Reading a minibinder interface on ribonuclease VapC

The target is ribonuclease VapC from Verrucomicrobiae, and the sequence used here may be a single domain of the protein. VapC ribonucleases are best known as the toxins of bacterial toxin–antitoxin systems.

Target sequence: MPATGNVLLDTTIVIAHFRNDPALDSKLAQAATLYLPWAVLGELYYGAYKSDHRAKTLRQVRIFLNAVVLLTPSEITAELYGQIKSTLAVAGTPIPENDIWIAALAREHRLPLATRDDHFTIVTGLTVLKW

Starting binder, a 79-residue miniprotein: DAEERRRYFRRAIRLMARNSDFRRLAQEALNGNPEAQRELARELRRFLRRNGFPRREYRPIVRLAFLLLIRYVDYAARQ

In silico complex, binder last:
Amino acid sequence: MPATGNVLLDTTIVIAHFRNDPALDSKLAQAATLYLPWAVLGELYYGAYKSDHRAKTLRQVRIFLNAVVLLTPSEITAELYGQIKSTLAVAGTPIPENDIWIAALAREHRLPLATRDDHFTIVTGLTVLKW
Amino acid sequence: DAEERRRYFRRAIRLMARNSDFRRLAQEALNGNPEAQRELARELRRFLRRNGFPRREYRPIVRLAFLLLIRYVDYAARQ
């Protein structure tokens, strides 16, 4: 299904694009606006600084920032984080901390989340696009 | 619609490729110069305005330009 509106990206999609995965070309081109969570940017920089190709990866991250709108957390984000984490803890199905922050931003802004990660399928109130 | 956007993008890139200042900005942006990246984005928007591109296409065309630029990072290192 083509992505025709605003989309929030997780780390798996950005890494796939850096690796020139052609499956993403039409999807990224068709989106109206690409949003990037600040937590994902942190993961991208961590990956760059630990990479054997640090300088190349840093350039990719910095260039990529020109193609996206960075989303930073608010008080609303923090409340949604607590709600999602509490629900997952009660259910006994925790996910990585950064994934909770990403899910909170997606719900706050009512954005579909593009990802290749299965962790998000158990978060209620989230539209997941498996790209 | 996406095909129309790609046609606008291709026309924009072709016209800019003939301009040595845009080529220099692209090279500096590929080398990681953040001021060159910001200036490239500004100059692309000005170019689109001067050439009558629809305003709704400015952000998508600028986005596509930077997504494309990522693919040439290795080539810039070979200069």

The site is mostly helical. It combines the target's hydrophobic F18, L28, L34, I63, F64 and A67 with polar and charged residues such as H17, D25, Q30, K56 and R59, and a loop at A31 and A32. The binder meets it chiefly through its fourth helix. Every structure here, and every gain, loss or lack of change, is a computational estimate rather than a measurement.

Each mutant is built on and compared with the incumbent, the best design so far, which at first is the starting binder. Mutations always refer to binder residues.

1. Q: What happens with R63K/R71Y/D74Q, all in helix 4? A: Predicted binding is weaker. In the incumbent, binder R63 hydrogen-bonds to the backbone of the target's A31 and A32, while binder R71 and D74 form salt bridges with the target's D25 and K56. Tyrosine and glutamine are neutral, so losing those charge pairs is a plausible cost. The mutant cannot be placed reliably on the target, however, and no single mutation can be blamed. The starting binder stays.

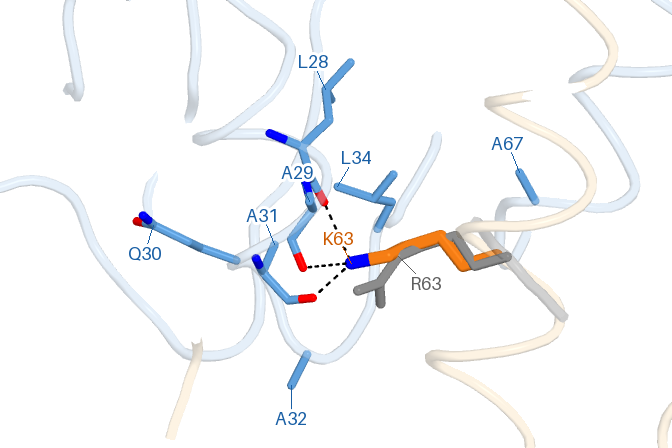
R63K near the target's L28 to A32, L34 and A67, with the old side chain in gray, the new one in orange and target residues in blue. Throughout, dashed lines are the polar contacts of just the one model drawn; the discussion ignores those that don't recur across predictions.

2. Q: How does E3D/R63K/R71K fare, with each charge conserved? A: The modelled interface improves. Binder K63 hydrogen-bonds to the backbone of the target's L28, A29 and A31, where arginine reached A31 and A32, and it still lies against L34 and A67. Lysine's compact ammonium group may suit this cluster of carbonyl oxygens. Binder K71 keeps the salt bridge to the target's D25, and binder R5 gains a bond to the target's Q30 backbone. Position 3, in helix 1, has no lasting contact before or after. The credit belongs to the set, which becomes the incumbent.

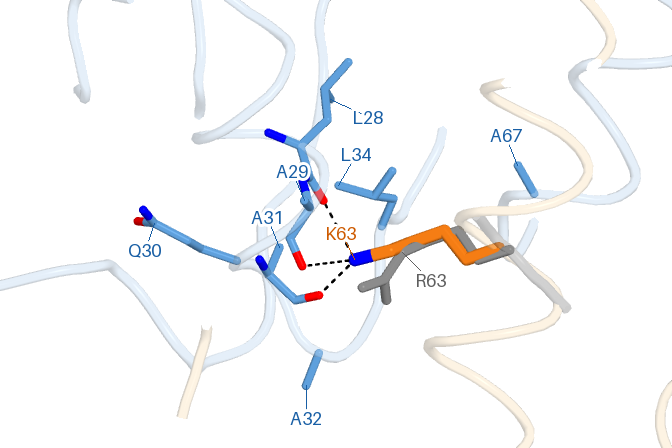
R63K shown with the target's L28, A29, A31, A32, L34 and A67.

3. Q: What does E43A do in helix 3? A: It is predicted to be tolerated, with essentially no change. Neither glutamate nor alanine makes steady contact with the target, so this negative charge seems to matter little to the interface. The incumbent is retained.

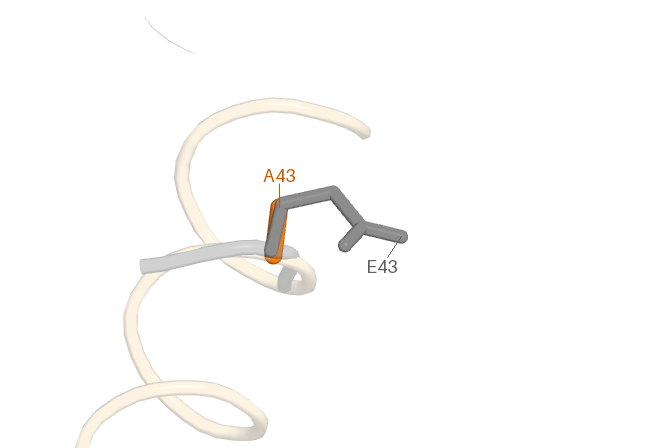
E43A, with no target residue close enough to be drawn.

4. Q: What follows from L30Y/K63L/A77R, spread over helices 2 and 4? A: This mutant is expected to be a much weaker binder. Leucine cannot donate the side-chain hydrogen bonds that binder K63 gives the target's backbone. Binder L30 and A77 both sit by the target's R59, the first bonding through its backbone and the second only grazing it, so tyrosine could crowd that spot and arginine could add repulsion. These are inferences, since no dependable bound structure emerges. None of the mutations is kept.

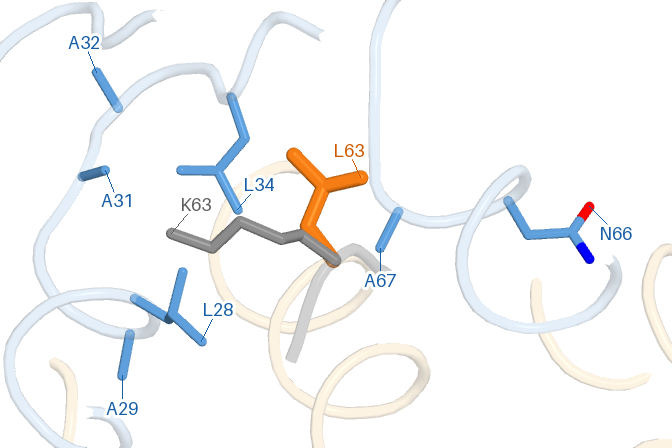
K63L beside the target's L28, A29, A31, A32, L34 and A67.

5. Q: How does L69M in helix 4 compare? A: Predicted binding is about the same. Leucine only brushes the target's I63, and the more flexible methionine does likewise, as might be expected at the rim of an interface. The backbone hydrogen bond from binder L30 to the target's R59 disappears without an evident net cost. The incumbent keeps L69.

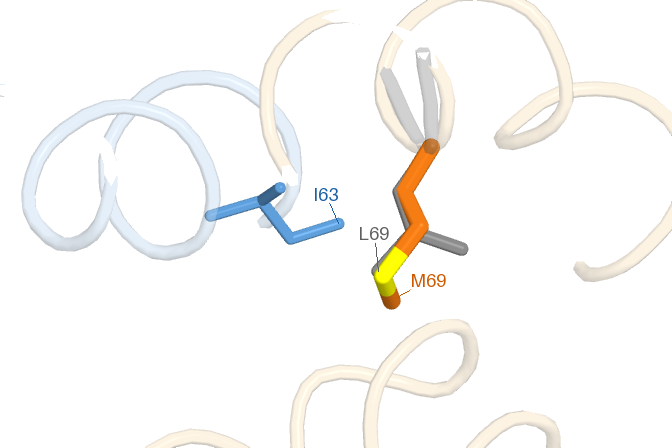
L69M next to the target's I63.

6. Q: What is the effect of F66E/L67F/D74S along helix 4? A: The combination is predicted to be severely damaging. Binder F66 rests on the target's I63, N66 and A67, and binder L67 fits against H17, F64 and A67. Glutamate would put a charge on a largely nonpolar surface, phenylalanine may be too bulky for leucine's place, and serine gives up the salt bridge from binder D74 to the target's K56. With no trustworthy model of the complex, these possible causes cannot be separated. The incumbent stands.

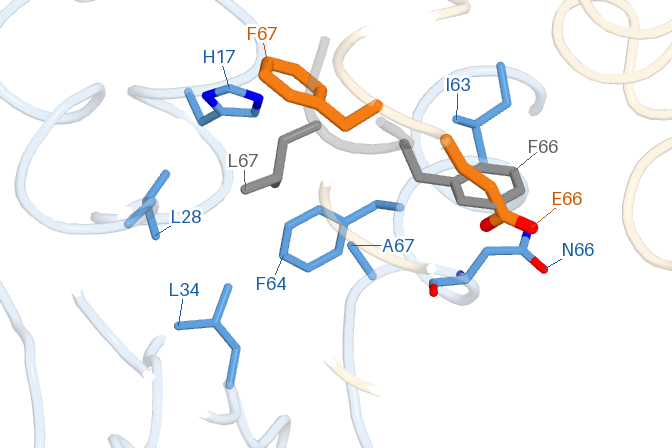
L67F and F66E, with the mutant laid onto the earlier design's pose, near the target's H17, L28, L34, I63, F64, N66 and A67.

7. Q: What comes of Q37M in helix 3? A: The mutation is computed to be favorable. Glutamine touches the target's I63 and hydrogen-bonds to its N66. Methionine gives up that bond but lies against both R62 and I63 of the target. An arginine side chain has a nonpolar stem, and covering it along with the isoleucine is probably worth more than an exposed hydrogen bond, for which water competes. M37 joins the incumbent.

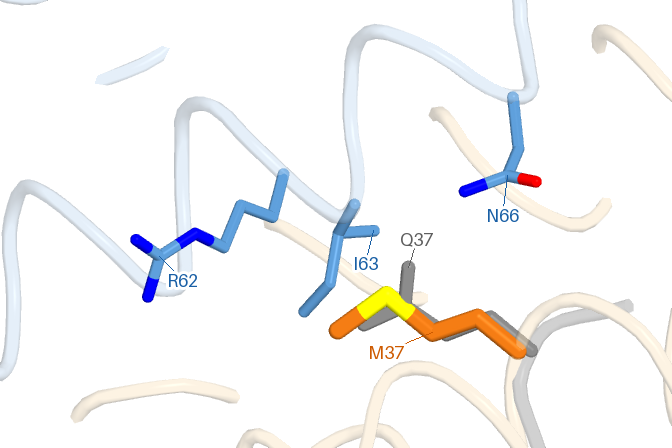
Q37M with the target's R62, I63 and N66.

8. Q: What about R5G in helix 1? A: The modelled interface deteriorates. Binder R5 hydrogen-bonds to the backbone of the target's Q30, whereas glycine has no side chain to reach across and may also loosen the helix. Binder K63 picks up contact with the target's A29, and binder L67 with L28 and L34, but this apparently does not compensate. R5 stays.

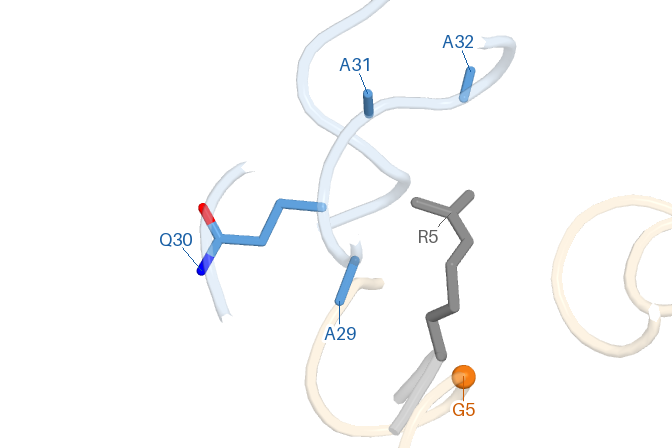
R5G near the target's A29, Q30, A31 and A32.

9. Q: How does A2V fare at the start of helix 1? A: It is computed to be neutral. Alanine and valine both rest against the target's Q30, so the extra bulk finds no new partner. Binder R5 adds a hydrogen bond to the target's A29 backbone, with no clear benefit overall. The incumbent is unchanged.

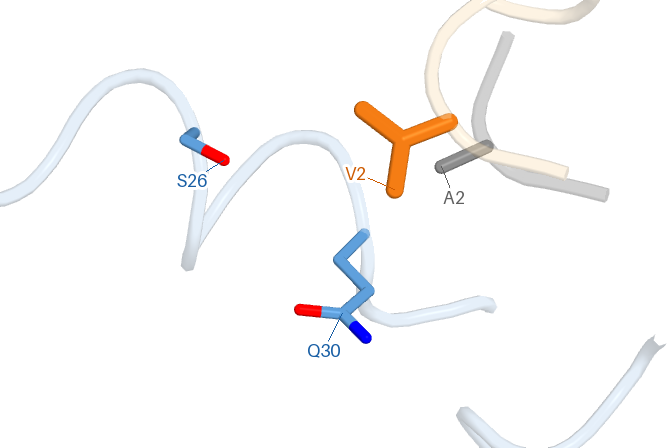
A2V alongside the target's S26 and Q30.

10. Q: What results from R5F/A29N/K63I, in helices 1, 2 and 4? A: Predicted binding is far weaker. Binder R5 and K63 both donate hydrogen bonds to the target's backbone, which neither a phenylalanine nor an isoleucine side chain can do. Binder A29, in marginal contact with the target's I63, also becomes larger and polar. The mutant has no convincing bound arrangement, so the explanation is tentative, though it echoes mutant 4, which also has a hydrophobic residue at position 63. The set is discarded.

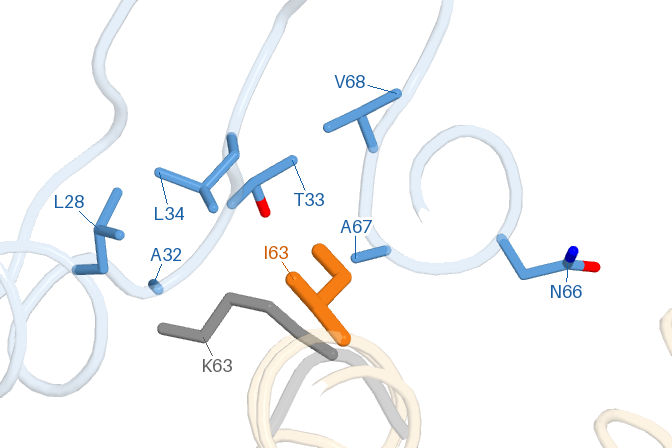
K63I, with the mutant laid onto the earlier design's pose, near the target's L28, A32, T33, L34 and A67.

11. Q: What does K71N do in helix 4? A: It is computed to be unfavorable. The salt bridge from binder K71 to the target's D25 is lost, and the shorter, neutral asparagine only skims the target's H17 and N20. Binder L67 gains contact with the target's L28, evidently too little to make up the difference. This single mutation suggests that position 71 needs reach and positive charge, and lysine remains.

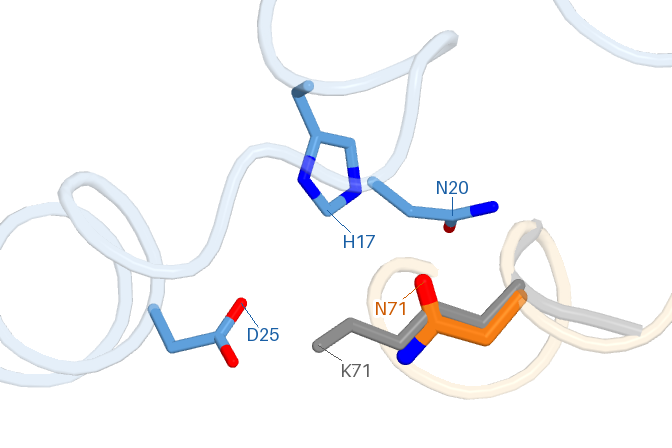
K71N with the target's H17, N20 and D25.

12. Q: What happens with I70V, also in helix 4? A: The mutant is expected to be a stronger binder. Valine is one carbon smaller, yet it keeps isoleucine's contacts with the target's H17, F18, I63 and F64 and adds Q60. Binder L67 now reaches the target's L34 and binder K71 its H17, while binder F66 loses touch with the target's I63. The smaller side chain may let the helix settle more comfortably against this patch. V70 is carried forward.

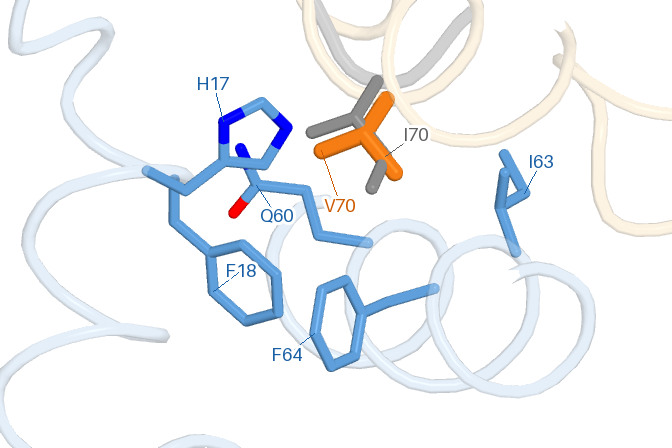
I70V among the target's H17, F18, Q60, I63 and F64.

13. Q: How does N33S/P60Y/L64A compare, with one mutation in a loop and two in helix 4? A: The set is predicted to be advantageous. Binder Y60 lies against the target's A32, which proline hardly reached, and removing a proline may also regularize the helix. Binder A64 gives up leucine's contact with the target's A29, which binder K63 now touches. Position 33 stays out of steady contact.

Elsewhere, binder R5 shifts its hydrogen bond from the backbone of the target's Q30 to the side chain, binder M37 gains contact with the target's N66, and binder R59 stops resting on the target's T33. No mutation is isolated here, and all three enter the incumbent together.

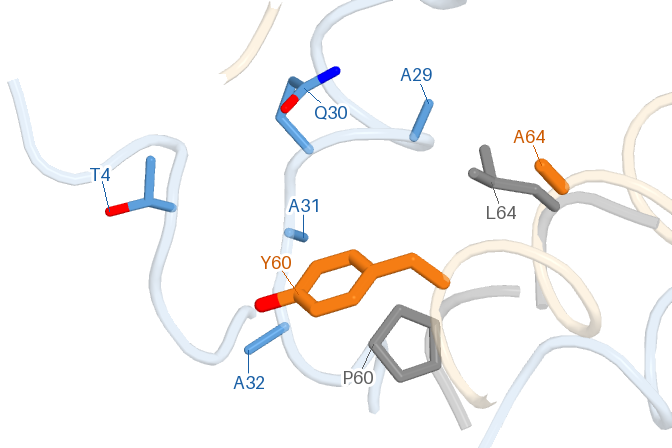
P60Y and L64A near the target's A29, Q30, A31 and A32.

14. Q: What does R5G do in this new background? A: Predicted binding is weaker. Glycine again makes no steady contact, forfeiting the hydrogen bond to the target's Q30, and binder V73 also slips off the target's R59. Arginine thus appears useful whether it bonds to the backbone or the side chain of Q30, and it is retained.

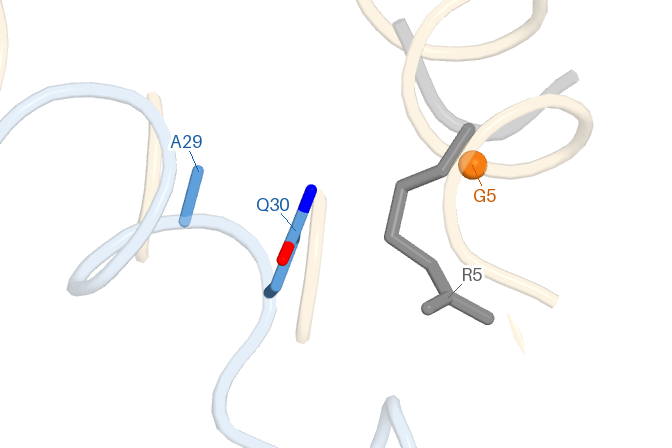
R5G beside the target's A29 and Q30.

15. Q: What is the effect of L30F/L67M/V73Y, in helices 2 and 4? A: The modelled interface deteriorates sharply. Binder F30 keeps the backbone bond to the target's R59 and adds contact with I63. Binder M67 preserves most of leucine's contacts, exchanging the target's L28 for L34. Binder Y73 touches only the target's R59, where valine also met K56 and Q60. Meanwhile binder Y60 gains the target's A31, and binder R5 loses its bond to the target's Q30. Tyrosine may be too large for valine's place, but the contacts do not fully explain so large a drop. The incumbent holds.

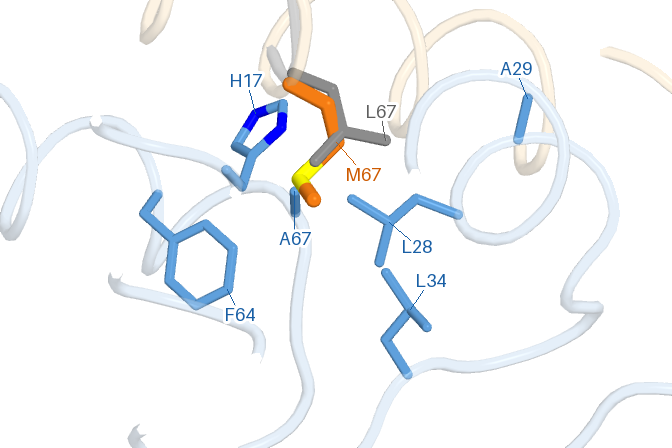
L67M with the target's H17, L28, A29, L34, F64 and A67.

16. Q: What follows from R5N in helix 1? A: The mutation is predicted to be damaging. Asparagine can donate hydrogen bonds, yet like glycine it makes no lasting contact, and the bond to the target's Q30 is gone. Binder L69 gains contact with the target's I63, while binder M37 loses the target's N66. Polarity alone seems insufficient at position 5, where arginine's length, and perhaps its charge, probably matters. R5 stays.

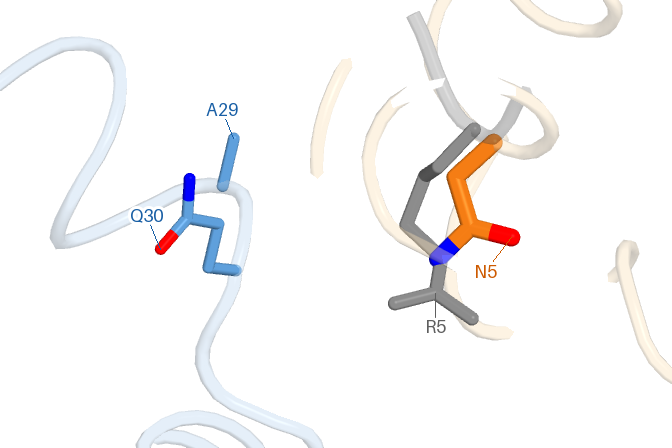
R5N near the target's A29 and Q30.

The best design overall is mutant 13, which carries E3D/N33S/Q37M/P60Y/R63K/L64A/I70V/R71K relative to the start. Its predicted binding is far stronger than the starting binder's, and its interface is modelled with confidence.

Final sequence: DADERRRYFRRAIRLMARNSDFRRLAQEALNGSPEAMRELARELRRFLRRNGFPRREYRYIVKAAFLLLVKYVDYAARQ

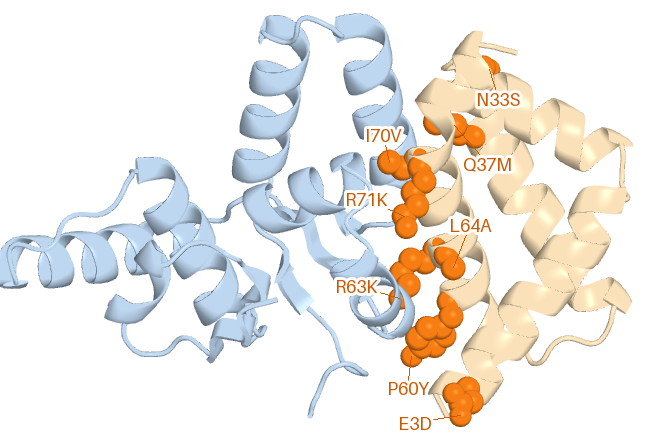
The whole final complex, with the target in pale blue, the binder in pale orange and the side chains that differ from the start as orange spheres.

The predictions favor a helix that lays well-fitted hydrophobic side chains on the target's nonpolar patch. Binder V70 sits against the target's F18, I63 and F64, and outperforms isoleucine. Binder F66, L67 and V73 surround it, although these are varied only in combination. From helix 3, methionine at position 37 is preferred to glutamine for covering the target's R62 and I63.

Around that core, the predictions favor polar side chains with the right reach: binder R5 for the target's Q30, K63 for the backbone of L28, A29 and A31, K71 for D25, and D74 for K56. Single mutations support R5 and K71, while the evidence for K63 and D74 comes from combinations, as does that for Y60 against the target's A32. The substitutions tried at binder positions 2, 43 and 69 make little difference.

The predictions argue against short, neutral residues at binder positions 5 and 71. With less certainty about the individual cause, they also disfavor a hydrophobic residue at 63, a negative charge at 66, loss of the acid at 74, and aromatic bulk at 30, 67 or 73.